The target is the RNA polymerase sigma-70 factor from Sphingobacterium, or possibly one domain of it.

Target sequence: MKNYNTYSEKELQNAIAEGDLQAFNEFYNRYVDNLIHFVHGKLDDLEESKDIVQEIFVTIWREKEAITLINSISSYLYRIAINKSLNIFRRGKIEAKYIASLGDYLANQQVTLEEISLEEEQEKTLQNALKELPEKMRLIFELRYYKGKSNQEIADLLNISIQTVSTQMKRALKTIRKHTQILVFMAILINL

Starting binder sequence: SDVLKEAAEEAAEKLEELLELMGDFDEIDITIEESDSGNMVIIITGSEEVEDDDGEEVEKETLGIYVVKEKDDDDDDEAEVILVYVGEVN

The predicted pose of the binder on its target:
């Protein structure tokens, strides 16, 4: 008879990935109360909090084959809990102060190797989208966002009207927009 | 701090201008909030009507949370804006 209470997190992750339901039950028992307490502290609604935590564990079991790729299962569980809490969060139902608290928690979390790689993937996605632009559109975009030129400066540099610069810029943005979610694209643009 | 507040206001204006230019949302709401840690947080909700599988129009809401904080190696009063959450909400 296996003694799951002596398993490390990694040993549980490996057993869960192989479909071991008893390992999953031990994993559940280790985290369920702490997760409910955390979510309840944010939502102040115990039944909703329990539903969210149940959904977390359903998700883990459904995607169990990938669980061994996770470096910190604790951090992953709390990130899912926050994301699910925000997904059911309707504007005006909970105060902006509490939304800011969740955002601040996410910003202060230590960056993992997966999150560093995600930022690099966003930049690669932008570079690939730029390669799909016609050469003139790409040049106008790069002068504006990488070189910091105003539309008038671009017009002067390229010997074209300012209206042409504006039109080409709008087309470039819409083309690049197709390759990423709008709010992610906005984050990229305001940091250039 | 005043530096982060000014940076957050500038970033929120840029975000609003760009979002209006792109036209993805029918309605946009932007709120700036100071967190307990002193960071500034930009909260964006955008709504649009979309068709579901049955052809009926339903409202889709998207929530974005951006945090404005000081750069790690910065003694020049510079701020960075980090997107920490984006998702559809019901």
């Amino acid at each position: 008879m296996k003694n799951y209470n002596t398993y490390s997190e990694k040993e549980l992750q490996n057993a869960i990935a192989e479909g071991d339901l008893q390992a999953f039950n031990e994993f559940y028992n280790r985290y369920v109360d702490n997760l409910i307490h955390f979510v309840h502290g944010k939502l102040d609604d115990l039944e909703e909090s329990k539903d969210i935590v149940q959904e977390i564990f359903v998700t883990i079991w459904r995607e169990k084959e990938a669980i061994t790729l996770i470096n910190s299962i604790s951090s992953y569980l709390y990130r899912i809990a926050i994301n699910k809490s925000l997904n059911i969060f309707r504007r005006g139902k909970i105060e902006a102060k509490y939304i800011a608290s969740l955002g601040d928690y996410l910003a202060n979390q230590q960056v993992t190797l997966e999150e560093i790689s995600l930022e690099e993937e966003q930049e690669k996605t932008l570079q690939n989208a730029l390669k799909e632009l016609p050469e003139k559109m790409r040049l106008i975009f790069e002068l504006r966002y990488y070189k910091g030129k105003s539309n008038q400066e671009i017009a002067d540099l390229l010997n074209i009207s300012i209206q042409t610069v504006s039109t080409q810029m709008k087309r470039a943005l819409k083309t690049i927009r197709k390759h990423t979610q709008i709010l992610v694209f906005m984050a990229i643009l305001i940091n250039l | 701090s005043d530096v982060l507040k000014e940076a957050a206001e500038e970033a929120a204006e840029k975000l609003e201008e760009l979002l209006e230019l792109m036209g993805d949302f029918d309605e946009i709401d932007i709120t700036i909030e100071e967190s307990d840690s002193g960071n500034m947080v930009i909260i964006i909700t955008g709504s649009e009507e979309v068709e579901d599988d049955d052809g009926e129009e339903v409202e889709k809401e998207t929530l974005g949370i951006y945090v404005v904080k000081e750069k790690d190696d910065d003694d020049d009063d510079e701020a960075e804006v980090i997107l920490v959450y984006v998702g559809e909400v019901n």

All structures and outcomes here are computed, not measured: they come from predicted complexes scored at the binding interface.

## Trial 1: L63Q

Problem: L63, on the binder's third strand, rests against target L86. What does the swap L63Q do?

Solution: Predicted affinity is about the same, and the starting binder remains the working design. Q63 leans on target R90 instead, perhaps trading one modest contact for another.

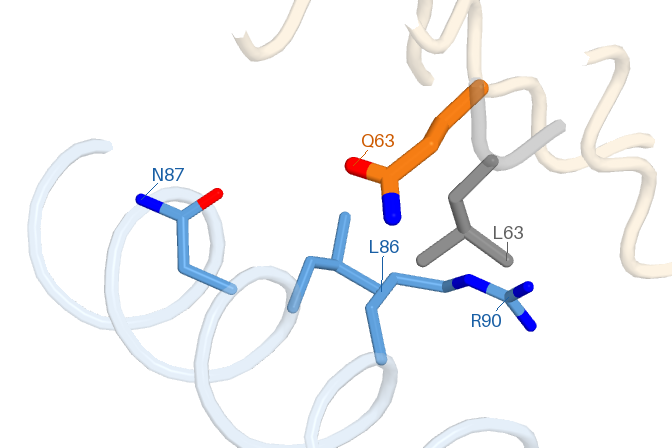
L63Q with target L86, N87 and R90; the old side chain is gray, the new one orange and the target's residues blue. Each close-up shows one of several predicted models, with close polar atoms joined by dashes; the discussion ignores those that don't recur across predictions.

## Trial 2: Y85F

Problem: Y85, on the binder's fourth strand, touches target L86 and hydrogen-bonds to target N87. Does removing its hydroxyl with Y85F matter?

Solution: The score hardly moves, so tyrosine stays. F85 loses the hydrogen bond but lies against target N83 and L86, suggesting that the hydroxyl is dispensable.

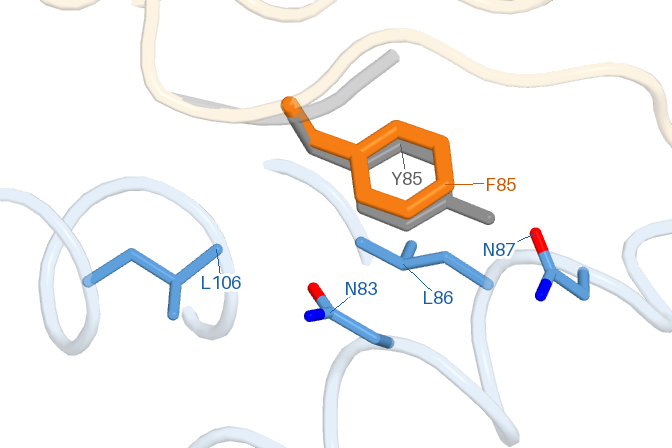
Y85F with target N83, L86, N87 and L106.

## Trial 3: V89I

Problem: Binder V89, on the fourth strand, only grazes target L86, N87 and F89. How does the slightly larger V89I fare?

Solution: No real change in affinity is expected, and the swap is dropped. I89 makes firmer contact with target F89, but binder D24 stops resting on target R177, which may offset the gain.

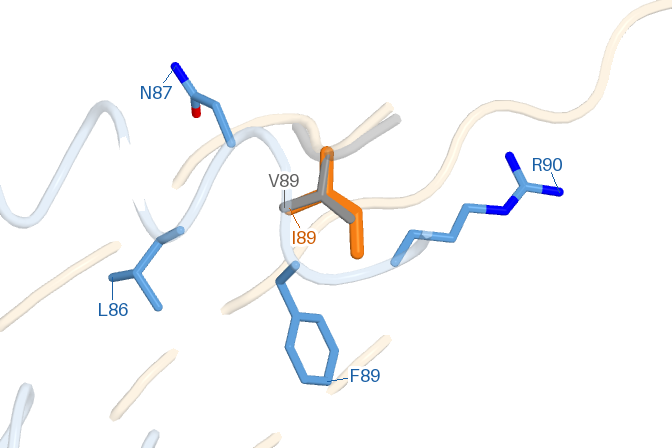
V89I with target L86, N87, F89 and R90.

## Trial 4: T45S

Problem: T45, on the binder's second strand, brushes target R91. What happens when T45S removes a methyl group?

Solution: The two designs score about level, and threonine stays. S45 is just as loosely associated with target R91, so the methyl probably contributes little.

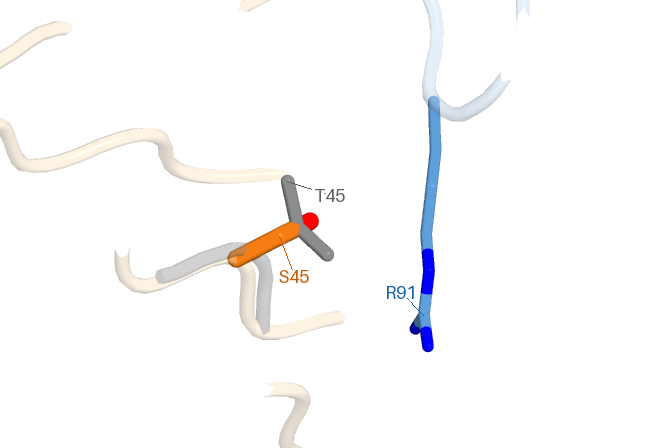
T45S with target R91.

## Trial 5: V86S

Problem: Binder V86, on the fourth strand, sits against target L183. What comes of making it small and polar with V86S?

Solution: Predicted affinity is higher, and V86S enters the working design. S86 still touches target L183. Elsewhere, binder M22 gains contact with target F185 and M186 and a backbone hydrogen bond to target R177, while a few nearby contacts lapse. The smaller side chain may let the binder settle differently against this hydrophobic helix.

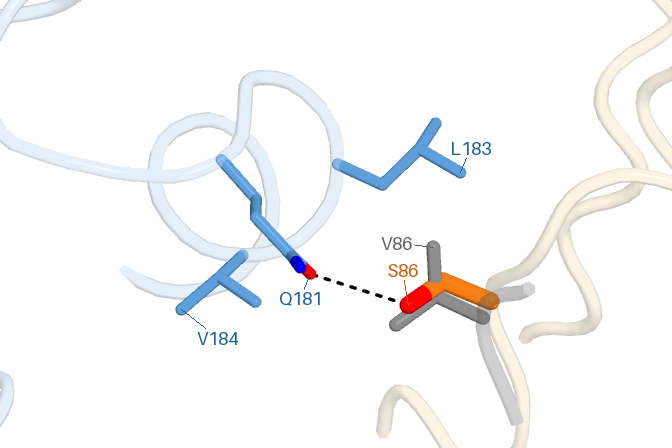
V86S with target Q181, L183 and V184.

## Trial 6: T62I

Problem: T62, on the binder's third strand, only just reaches target L183. What is the effect of T62I?

Solution: The swap is expected to enhance affinity and is carried forward alongside V86S. I62 nestles against target L183, plausibly because a longer, nonpolar side chain suits a leucine neighbor. Binder E48 also gains a salt bridge to target R177, though binder K60 now lies near that same positive charge.

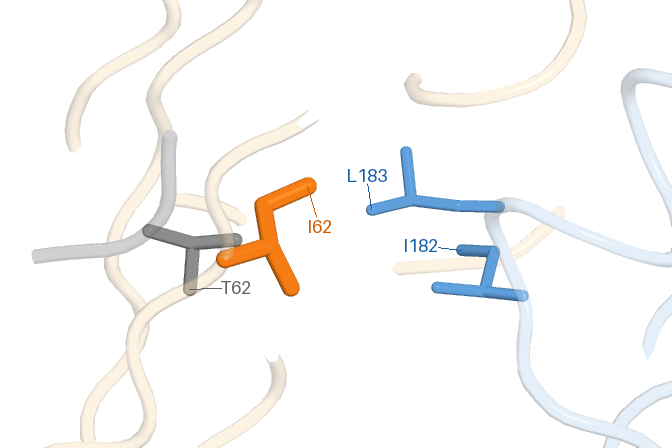
T62I with target I182 and L183.

## Trial 7: L19F

Problem: L19, in the binder's helix, contacts target M186. How does an aromatic ring, L19F, compare?

Solution: This variant is expected to be a weaker binder and is set aside. F19 still meets target M186, but binder M22 loses its contact and backbone hydrogen bond with target R177. The bulkier ring may shift how the helix sits.

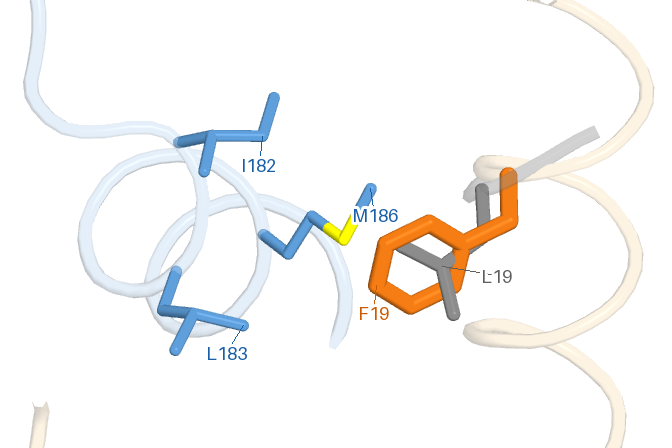
L19F with target I182, L183 and M186.

## Trial 8: L19Q

Problem: Binder L19 again lies against target M186. What if it becomes polar, through L19Q?

Solution: Predicted affinity is far lower, so leucine stays. Q19 finds no stable contact with the target. Together with L19F, this suggests that the site needs a hydrophobic side chain of about leucine's size and shape.

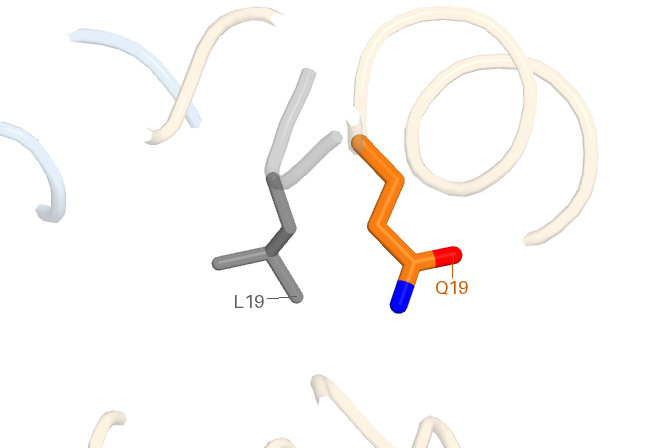
L19Q, with the old binder laid onto the new pose and no target residue close enough to draw.

## Trial 9: L83H

Problem: Binder L83, on the fourth strand, lies among target L183, V184 and A187. What does L83H do there?

Solution: The design is far inferior by the score and is discarded. H83 touches the same residues, so the contacts alone do not explain the drop. A polar ring is probably a poor match for this nonpolar patch.

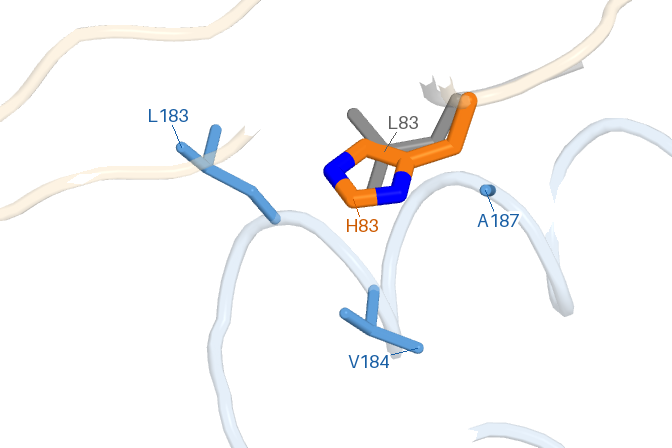
L83H with target L183, V184 and A187.

## Trial 10: M22G

Problem: M22, in the binder's helix, contacts target L173, R177, I182, F185 and M186, and its backbone hydrogen-bonds to R177. What follows from M22G?

Solution: The swap is expected to reduce affinity greatly, and methionine is retained. G22 only skims target L173, K174, R177 and I182, and the hydrogen bond is gone. Removing the side chain likely leaves a hydrophobic hollow unfilled, and glycine may also loosen the helix.

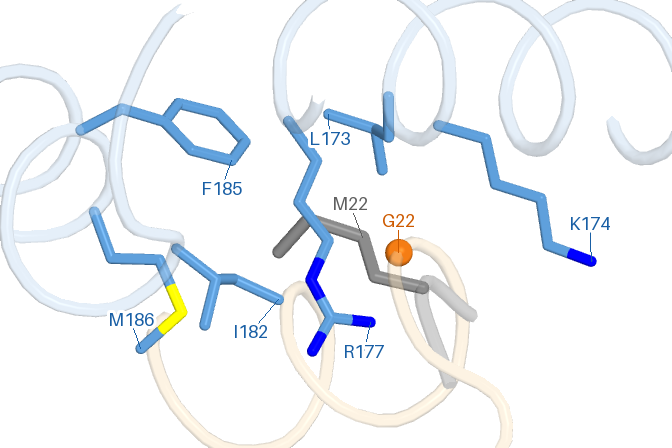
M22G with target L173, K174, R177, I182, F185 and M186.

## Trial 11: V81I

Problem: V81, on the binder's fourth strand, touches target I190 and makes a backbone hydrogen bond to target N191. Does V81I change anything?

Solution: Predicted affinity is essentially unchanged, and valine stays. I81 keeps both interactions, so the extra carbon appears to be tolerated without adding anything useful.

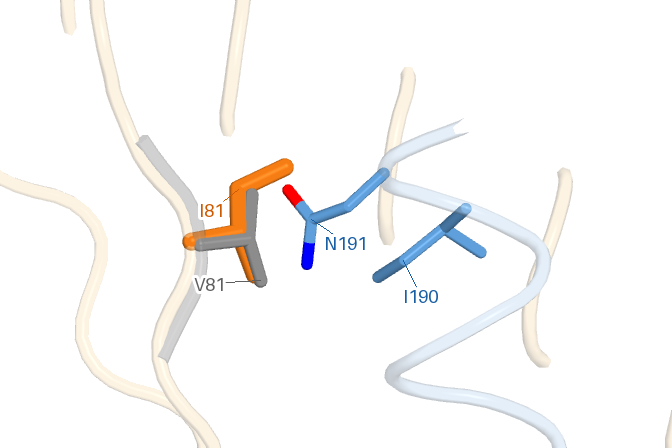
V81I with target I190 and N191.

## Trial 12: K60E

Problem: K60, on the binder's third strand, sits close to target R177, and both are positive. What does reversing the charge with K60E do?

Solution: A weaker binder is predicted, and the swap is not kept. E60 does not pair with target R177, instead grazing target F89, R90, G92 and K93. Binder E48 loses its salt bridge to target R177, and binder I62 leaves target L183. The pose seems to shift at a cost greater than any relief from repulsion.

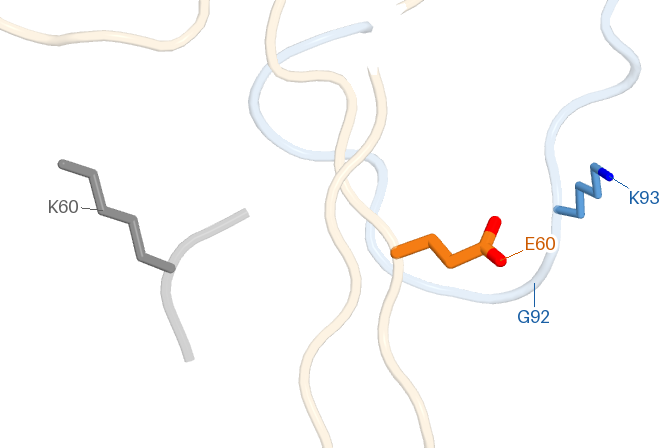
K60E with target G92 and K93, the old binder laid onto the new pose.

## Trial 13: E88R

Problem: E88, on the binder's fourth strand, hydrogen-bonds to the backbone of target I182. How does E88R fare?

Solution: Predicted affinity is much lower, so glutamate stays. R88 has no lasting target contact, and binder I62 and M22 lose their hold on target L183 and M186, respectively. Glutamate can accept a hydrogen bond from a backbone amide whereas arginine's side chain cannot, which may explain the loss.

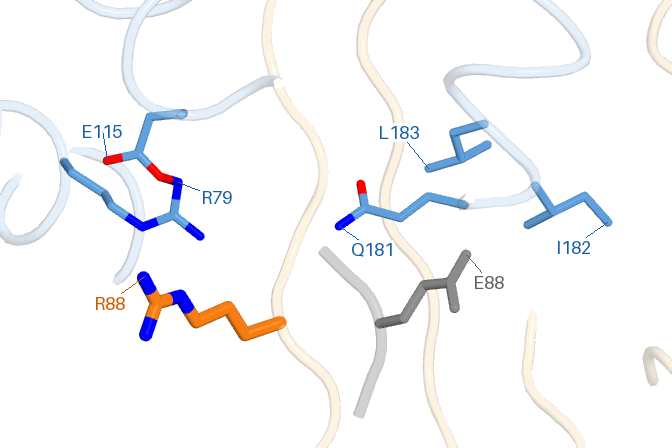
E88R with target R79, E115, Q181, I182 and L183.

## Trial 14: L21F

Problem: L21, in the binder's helix, leans on target L173. What is the result of enlarging it with L21F?

Solution: By the score the variant is far inferior, and it is dropped. F21 still touches target L173, while binder M22 loses its packing against target R177. The ring may fit awkwardly, though the contacts hardly account for so large a fall.

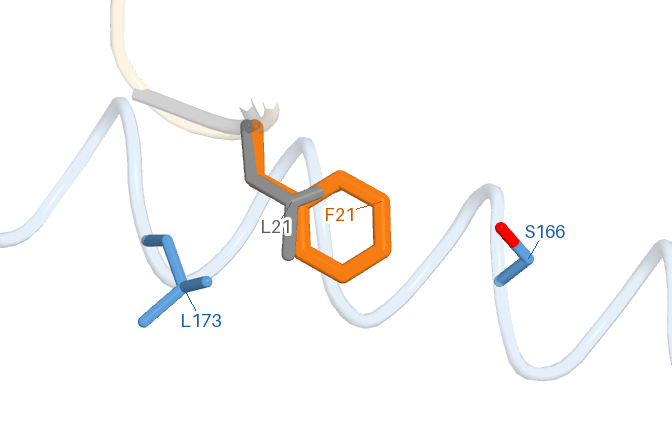
L21F with target S166 and L173.

## Trial 15: L21E

Problem: Binder L21 again contacts target L173. What does a negative charge, L21E, do here?

Solution: It is expected to reduce affinity, though less than L21F, and leucine remains. E21 keeps the contact with target L173, but binder M22 again slips off target R177. Since both swaps share this effect, leucine's shape may help to position M22.

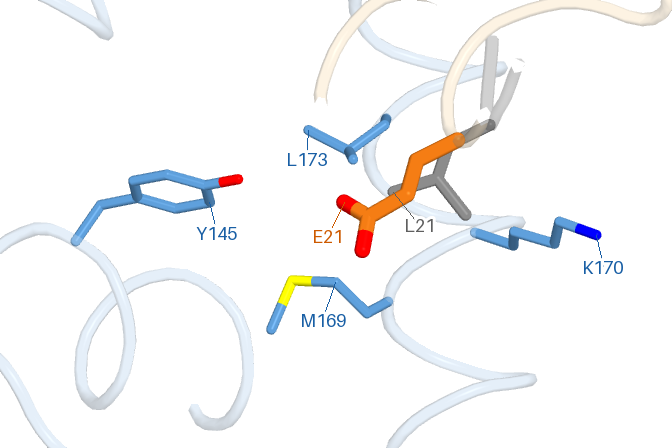
L21E with target Y145, M169, K170 and L173.

## Trial 16: L63Q

Problem: With V86S+T62I in place, binder L63 contacts target L86, F89 and R90. What does L63Q do in this setting?

Solution: The design is superior by the score, and L63Q joins the working design. Q63 stays against target L86 and hydrogen-bonds to target N83 and N87. In the binder's helix, K14 gains contact with target I190, and L18 with target Y145 and L173. This swap was neutral in trial 1, so the intervening swaps may have placed its amide within reach of the asparagines.

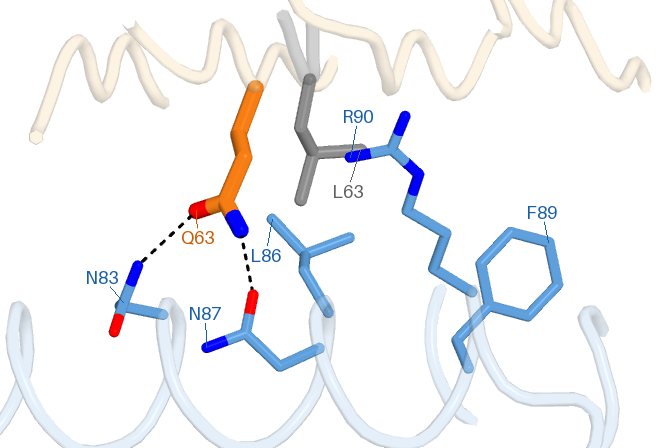
L63Q with target N83, L86, N87, F89 and R90.

## Trial 17: G46L

Problem: G46, on the binder's second strand, makes only glancing contact with target R90. What happens when G46L adds a side chain?

Solution: Predicted affinity is lower, and glycine stays. L46 merely brushes target I182 and L183. Binder D24 gains salt bridges to target K174 and R177, but binder M22 loses target F185, M186 and its backbone hydrogen bond to R177. The added bulk may unseat that methionine.

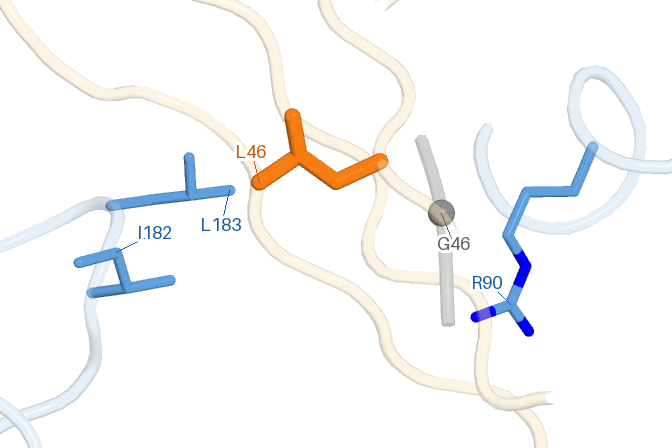
G46L with target R90, I182 and L183.

## Trial 18: E48M

Problem: E48, on the binder's second strand, forms a salt bridge with target R177. What does the uncharged E48M do?

Solution: Expected affinity is about the same, and the swap is not adopted. M48 only grazes target I182, while binder E88 gains contact with target Q181. The salt bridge appears to be worth little, or is readily compensated.

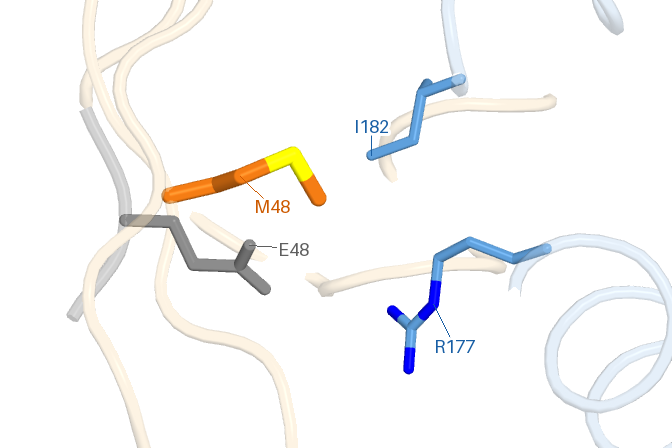
E48M with target R177 and I182.

## What the target wants

The best design overall carries T62I+L63Q+V86S. It is expected to be a much stronger binder than the start, and its interface is predicted with confidence.

Final binder sequence: SDVLKEAAEEAAEKLEELLELMGDFDEIDITIEESDSGNMVIIITGSEEVEDDDGEEVEKEIQGIYVVKEKDDDDDDEAEVILVYSGEVN

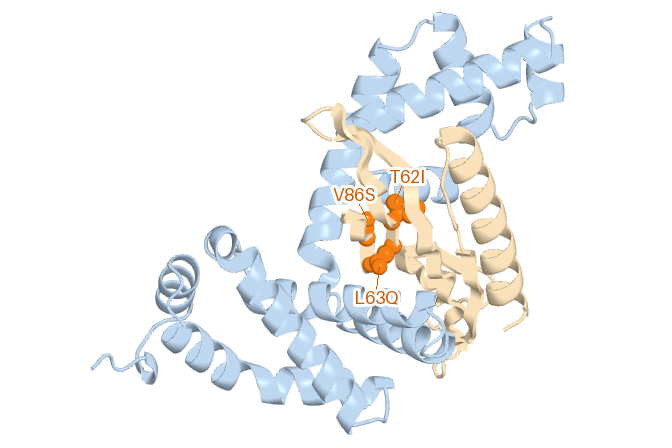
The whole final complex, with the target pale blue, the binder pale orange and the side chains that differ from the start as orange spheres.

The predictions favor well-fitted nonpolar side chains against the target's hydrophobic surface from L173 to I190. On the binder, that means leucine at 19, 21 and 83, methionine at 22, and valine or isoleucine at 81. They also favor a small serine at 86 and isoleucine at 62, although I62's contact with target L183 is no longer evident in the final model.

Polar groups are favored where they find partners: binder Q63 with target N83 and N87, and E88, whose replacement by arginine is costly. Either tyrosine or phenylalanine serves at binder position 85. The final model also places binder L15 and L18 on target M186, binder I43 and I65 on target I99, and binder S35, S37 and N39 in hydrogen bonds with target D104, but these positions are untested.

The predictions argue against polar side chains at binder positions 19, 21 and 83, phenylalanine at 19 or 21, glycine at 22, leucine at 46, and charge reversals at 60 or 88. They give little reason to pursue salt bridges at the expense of M22's hydrophobic contacts.